Designing a minibinder against a MoaD/ThiS family protein

How does a helical protein grip a surface made mostly of loops? That is the problem posed by our target, a MoaD/ThiS family protein from a Deltaproteobacteria bacterium. The site mixes greasy side chains with charges and exposed backbone, so a partner has to cover the nonpolar parts without stranding the polar ones. All the structures and changes in binding that follow come from computation, not experiment.

Here is the target: MKIKIDANFVMMNKFNPPIFLEVEEGSTLKDLLERIQSIVLPIKVLDHKKNPGDDLRRIILNGRTFLPTEIGDTPLQDGDEVFVEIFMEPLGGG

And here is the starting binder, 87 residues long: SRREEFRRIARRAARLVRRAMERVLAAAGEEISESDERNYREFLDNLERIARRAKSRRDLERRLRRLLIIFFGDEEIVERILREAFA

The predicted pose of the binder on its target:
Amino acid sequence: MKIKIDANFVMMNKFNPPIFLEVEEGSTLKDLLERIQSIVLPIKVLDHKKNPGDDLRRIILNGRTFLPTEIGDTPLQDGDEVFVEIFMEPLGGG
Amino acid sequence: SRREEFRRIARRAARLVRRAMERVLAAAGEEISESDERNYREFLDNLERIARRAKSRRDLERRLRRLLIIFFGDEEIVERILREAFA
Repeated sequence: MKIKIDANFVMMNKFNPPIFLEVEEGSTLKDLLERIQSIVLPIKVLDHKKNPGDDLRRIILNGRTFLPTEIGDTPLQDGDEVFVEIFMEPLGGG
Repeated sequence: SRREEFRRIARRAARLVRRAMERVLAAAGEEISESDERNYREFLDNLERIARRAKSRRDLERRLRRLLIIFFGDEEIVERILREAFA
């Protein structure tokens, strides 16, 4: 199935949203974030334990907002639109 | 003045970023596109903002590092730009 990915950031020559990703039928929002994570390294939308990463502010799926603690096994459907929002400023200092 | 210093660092960073973009694209056999130009312009707007708002030289470096890591996604490129911009 095909998912539209948009975001509040661009990574030169790596990630220039909006893009379309092909994922397997039955994929969840978390599965999609694993795919996005491999594209956007070193930005952390998921950490190495597959928990929400420190850079992730929220996900908007078809206009519905998901906070990082709400990211889980929400199933995706063909043609879903996912907006990835990261923190654009430095994460806490010291 | 501190504001003048931060503006000088930002102008140097802008030139370094442009050259790094050109090198990355050239290595991929590409030239700067219209969308690359728009993304660079947006980067410059953000750069001006952090130079205006930074509380200290270290704060400017921290904010610039974040902006660079997002834009390039390559720590080696980022650290080279920072080293030269703050030289």

Each variant is built on, and compared with, the best design so far, which we call the reference.

We begin with R66E+F71Y. The binder's Arg66, on helix 3, forms a salt bridge with target Asp55 and a hydrogen bond to the Phe87 backbone. Binder Phe71 lies against target Met12, their backbones hydrogen bonded. The variant is far less likely to bind, by the model, and has no reliable pose. Glutamate might repel Asp55, though the tyrosine could also contribute.

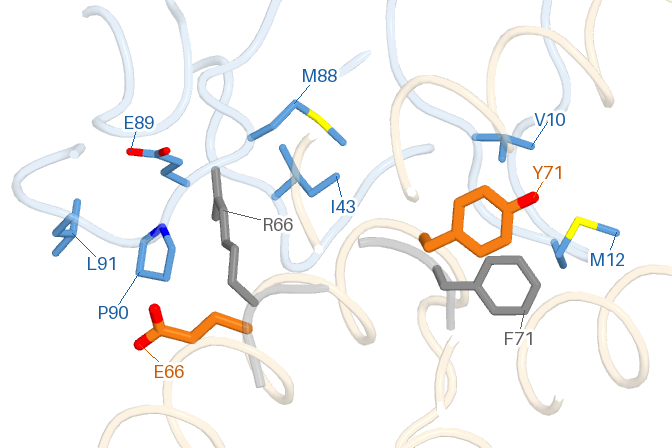
R66E+F71Y near target Met12, Glu89 and Pro90, with old side chains gray, new ones orange and target residues blue. Dashes in these pictures mark polar contacts in a single prediction; the text counts only contacts that most of the models share.

In L25M+I70S, the original leucine grazes target Asn13, while the isoleucine nestles against target Phe9, Ile86 and Met88. This pair ranks far worse. Its placement is uncertain, but a small, polar serine would plausibly cover that hydrophobic patch poorly.

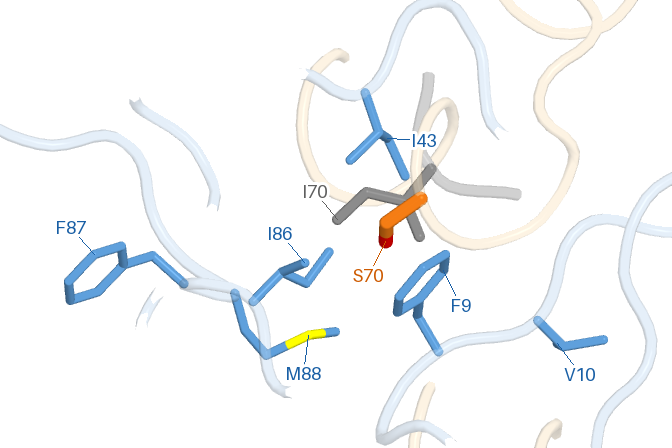
I70S beside target Phe9, Ile86 and Met88.

Now take L25A+R66I+F72I, which alters the light touch on target Asn13, the bridge to Asp55 and a ring resting on Met12. The result is a much poorer predicted binder, with no dependable pose. Isoleucine cannot make arginine's polar bonds, which may be part of the cost.

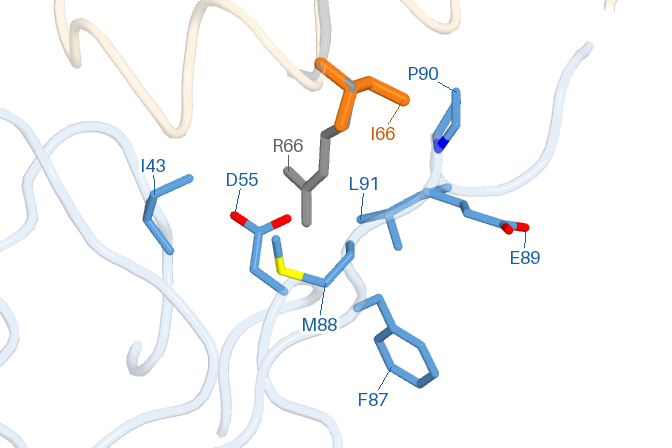
R66I laid onto the earlier design's pose, near target Asp55, Phe87 and Pro90.

With A28E+L44V, we replace an alanine that skims target Asn13 and a helix 2 leucine with no lasting target contact. The combination is predicted to be beneficial, and both replacements enter the reference. Binder Glu28 still only skims Asn13, and Val44 makes no steady contact, so the local contacts do not explain the gain. Elsewhere, binder Leu25 now meets target Met12, binder Asn39 bonds to target Asn16, and binder Arg63 pairs with target Glu89.

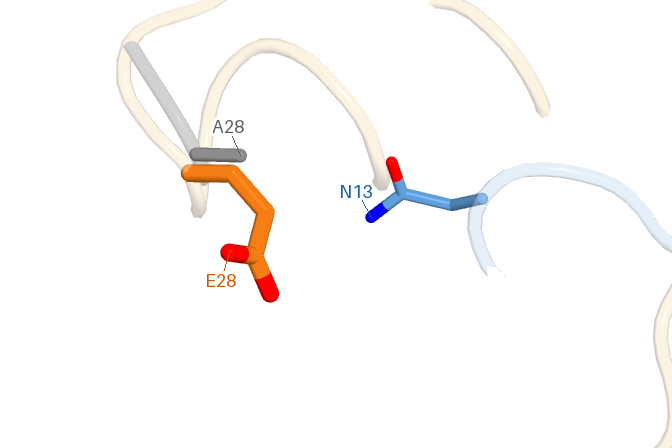
A28E beside target Asn13.

Next comes E30P+R63S+R66A. The loop glutamate brushes target Asn13, while the arginines bridge to target Glu89 and Asp55, respectively, and both lean on Pro90. The variant ranks far below the reference. No convincing complex emerges, perhaps because both salt bridges are removed, although proline could also distort the loop.

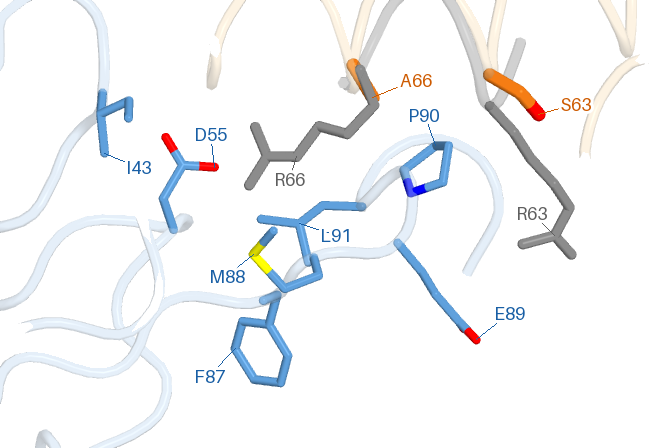
R63S+R66A near target Asp55, Glu89 and Pro90.

Consider N39M+R66V+F71W. The asparagine touches target Val10 and bonds to Asn16, the arginine holds Asp55, and the phenylalanine covers Val10 and Met12. Together the replacements are predicted to be strongly deleterious. Without a trustworthy pose, lost polar bonds and an oversized ring are both possible causes.

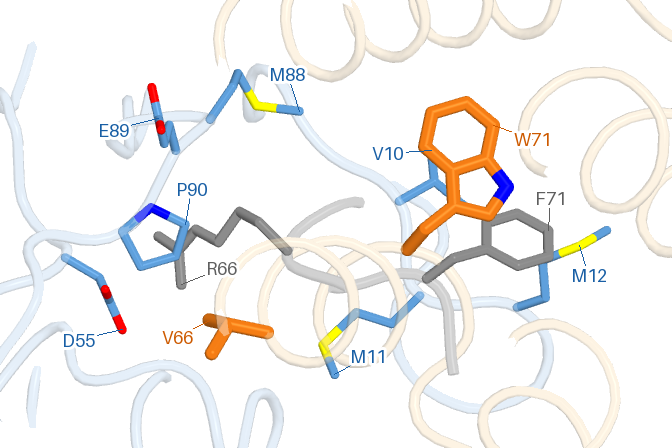
R66V+F71W among target Val10, Met12, Asp55 and Pro90.

M21L+E28N+I70V changes a methionine lying on target Met12, the glutamate near Asn13, and the isoleucine on the Phe9 patch. By the model, binding becomes much less likely, and the pose is unresolved. Valine is only one carbon smaller than isoleucine, so the fit may be exacting, but the other replacements cloud that reading.

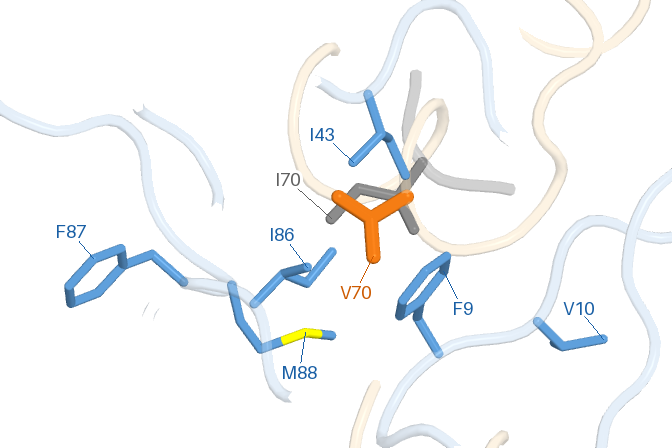
I70V with target Phe9, Ile86 and Met88.

In M21I+L25N+F71W, all three original residues press against target Met12, and the phenylalanine also reaches Val10. This is a far poorer predicted binder. Binder Ile21 and Trp71 still meet Met12, and the backbone bond survives, but Trp71 misses Val10, Asn25 has no steady contact, and binder Val24 lets go of Met12. The hydrophobic enclosure around that methionine seems to loosen.

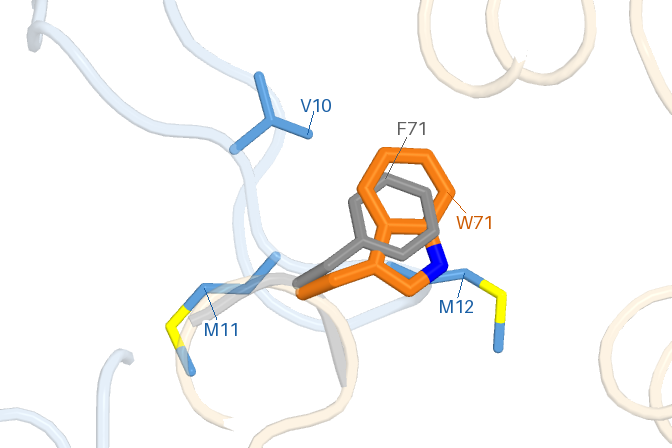
F71W beside target Val10, Met11 and Met12.

What about N39G+R63K+I70M? The old side chains engage target Val10 and Asn16, Glu89 and Pro90, and the Phe9 patch, respectively. The variant ranks much worse and cannot be placed with confidence. Glycine removes a hydrogen-bonding side chain and may weaken helix 2, while flexible methionine may fit less snugly than isoleucine.

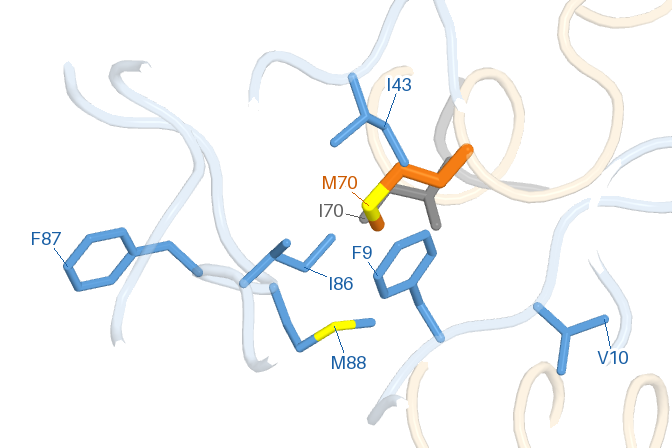
I70M near target Phe9, Ile86 and Met88.

E28Y+F71M replaces the glutamate at the edge of target Asn13 and the ring spanning Val10 and Met12. It is predicted to be deleterious. Binder Tyr28 remains peripheral, and Met71 keeps the backbone bond but loses the packing. Binder Ser35 and Asn39 also lose their bonds to target Asn16, suggesting that the ring helps seat the neighbouring interface.

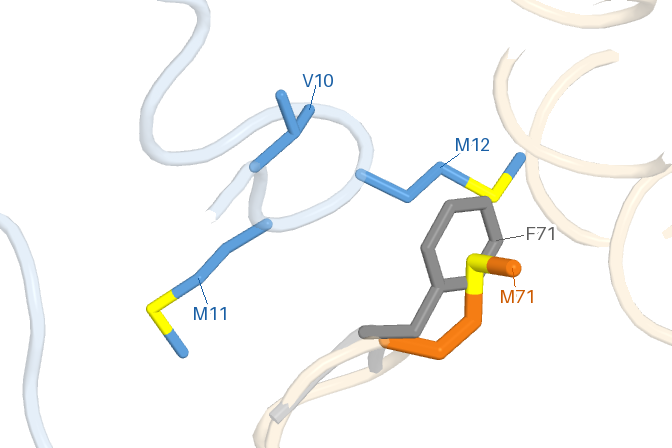
F71M with target Val10, Met11 and Met12.

We turn to L25Y+E28H+I70F, where the leucine rests on target Met12, the glutamate grazes Asn13, and the isoleucine covers the Phe9 patch. The model finds this variant far less likely to bind and settles on no clear pose. The larger aromatic side chains may crowd spaces that suit aliphatic ones.

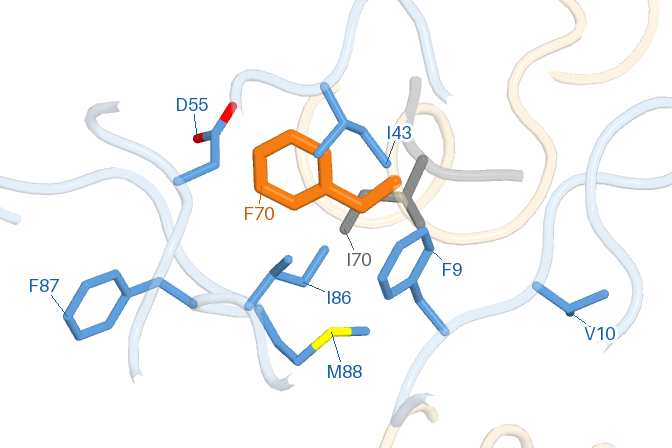
I70F among target Phe9, Ile86 and Met88.

In L25F+R62K+F71L, the outgoing leucine contacts target Met12, the arginine Pro90, and the phenylalanine Val10 and Met12. The variant ranks worse. Binder Phe25 and Leu71 both retain Met12, but Leu71 misses Val10, Lys62 only brushes target Pro90 and Gly94, and binder Val24 loses Met12. Several small packing losses probably add up.

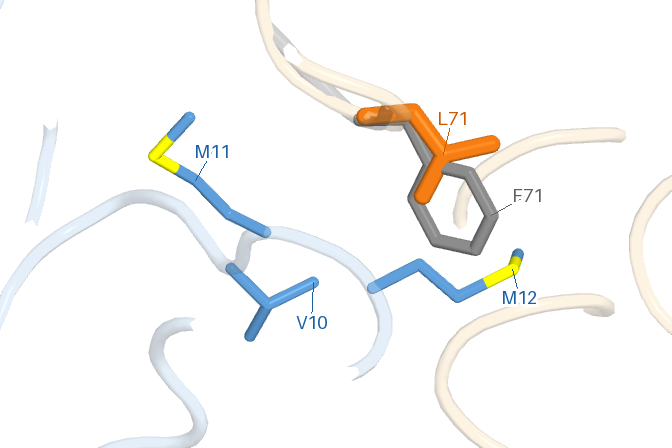
F71L beside target Val10, Met11 and Met12.

R63Q+I70V changes the arginine paired with target Glu89 and the isoleucine touching Phe9, Ile86 and Met88. The predicted effect is strongly deleterious. Binder Gln63 stays on target Pro90 without the salt bridge, while Val70 keeps Phe9 and Ile86 but falls short of Met88. Either loss could matter, though both variants carrying this valine fare badly.

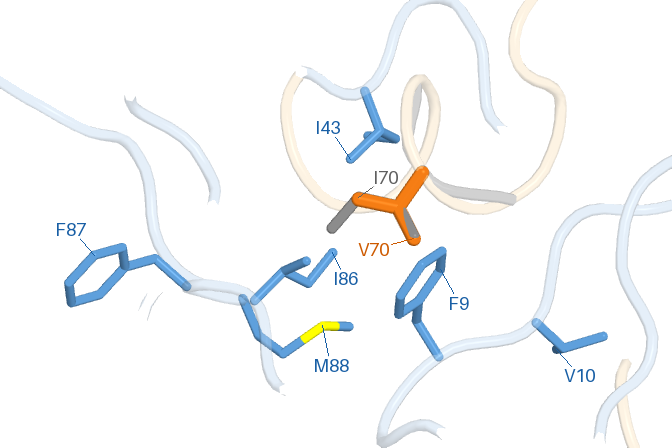
I70V near target Phe9, Ile86 and Met88.

With N39F+F72Y, we alter the asparagine that meets target Val10 and Asn16, and a phenylalanine lying on Met12. We get a much poorer predicted binder, with no reliable geometry. A ring cannot reproduce the amide's hydrogen bond, and the tyrosine hydroxyl may be unwelcome in nonpolar surroundings.

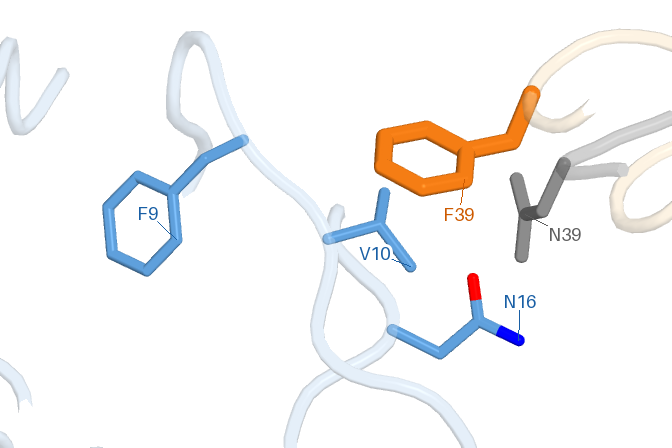
N39F beside target Phe9, Val10 and Asn16.

L25I+G73W involves the leucine on target Met12 and the loop glycine whose backbone bonds to target Lys14. It ranks far worse, and its pose is uncertain. Glycine just past a helix often adopts backbone angles that other residues resist, so tryptophan might disrupt the turn or simply lack room.

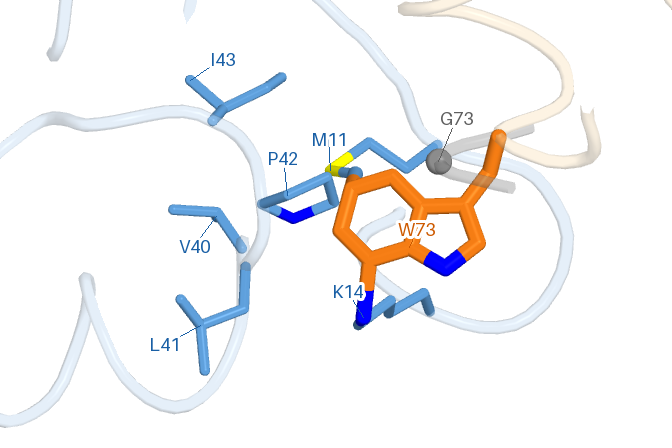
G73W near target Met11, Lys14 and Pro42.

Now look at V24I+N46K+I69L. The valine touches target Met12, the asparagine has no steady partner on the target, and the isoleucine sits on Pro42. This variant is more likely to bind, by the model, and becomes the reference. Binder Ile24 reaches both Met12 and Asn13, Lys46 grazes target Met88, and Leu69 keeps Pro42. The extra reach of Ile24 is a plausible reason, but no replacement is tested alone.

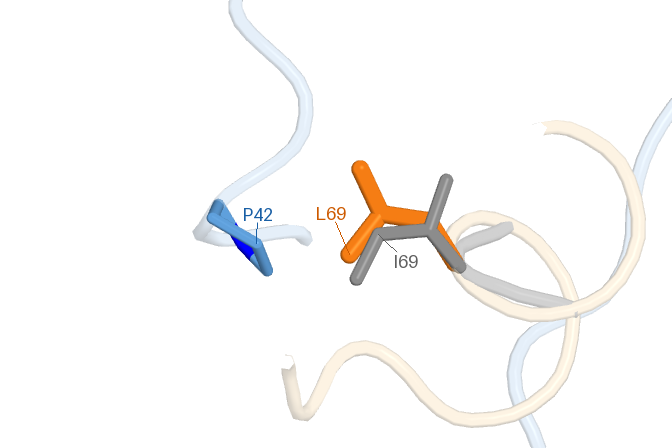
I69L beside target Pro42.

D36N+R80E changes residues on helices 2 and 4, neither in steady contact with the target. The pair is predicted to be about neutral, so the reference stays. The new side chains also make no lasting contact, which may be why the changes in charge are tolerated.

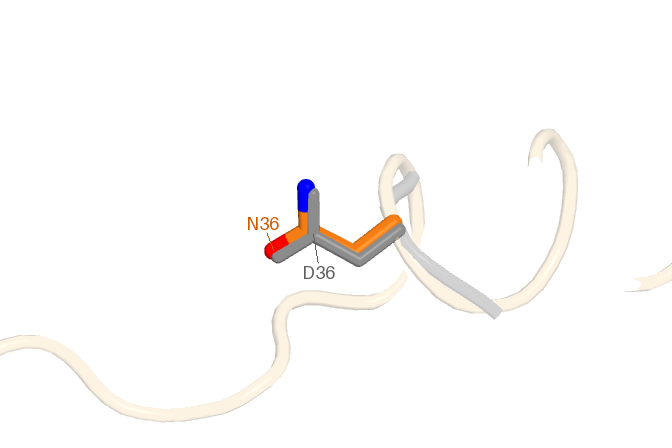
D36N, with no target residue near enough to draw.

In I24H+K46I+G73W, the isoleucine lies against target Met12 and Asn13, the lysine skims Met88, and the glycine bonds to Lys14. The variant ranks much worse and lacks a credible pose. Tryptophan in the turn is again a suspect, as is the more polar histidine beside Met12.

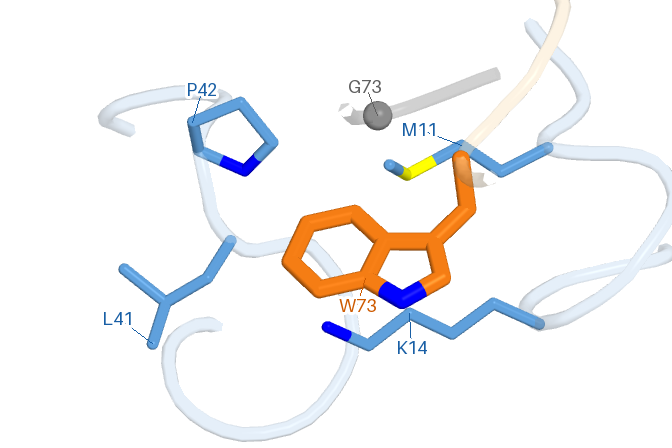
G73W with target Met11, Lys14, Leu41 and Pro42.

The best design overall is therefore V24I+A28E+L44V+N46K+I69L, a better predicted binder than the start, with a confidently modelled interface.

Its sequence is: SRREEFRRIARRAARLVRRAMERILAAEGEEISESDERNYREFVDKLERIARRAKSRRDLERRLRRLLLIFFGDEEIVERILREAFA

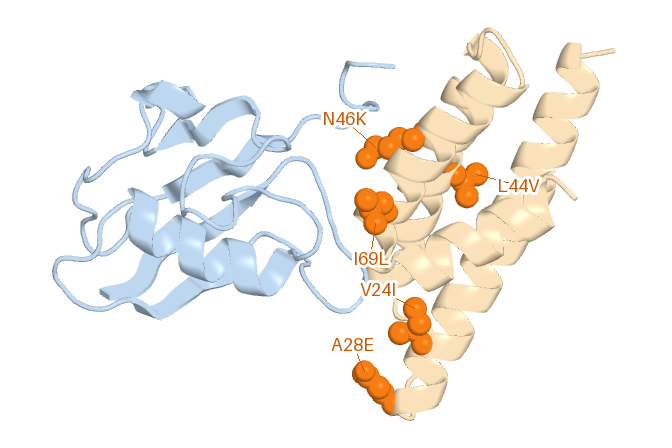
The whole final complex, with the target pale blue, the binder pale orange and side chains that differ from the start as orange spheres.

So what does this target want? Because the replacements come in groups, preferences at single positions remain inferences. The predictions favor a hydrophobic enclosure for target Met12, built from binder Met21, Ile24, Leu25, Phe71 and Phe72, with Phe71 also reaching target Val10. They favor isoleucine at binder position 70, against target Phe9, Ile86 and Met88, and an aliphatic residue such as leucine at 69, against target Pro42.

Around that core, they favor binder Arg66 for target Asp55 and the nearby backbone, binder Arg62 and Arg63 along target Pro90, small polar Ser35 and Asn39 facing target Asn16, and Gly73 in the turn beside target Lys14. The changes to avoid, by the model, are removing the arginine at binder position 66, swapping the side chains at 70 or 71 even for similar ones, putting bulk at 73, and bringing polar groups against target Met12. The predicted gains come with modest changes around these anchors, while the anchors themselves stay in place.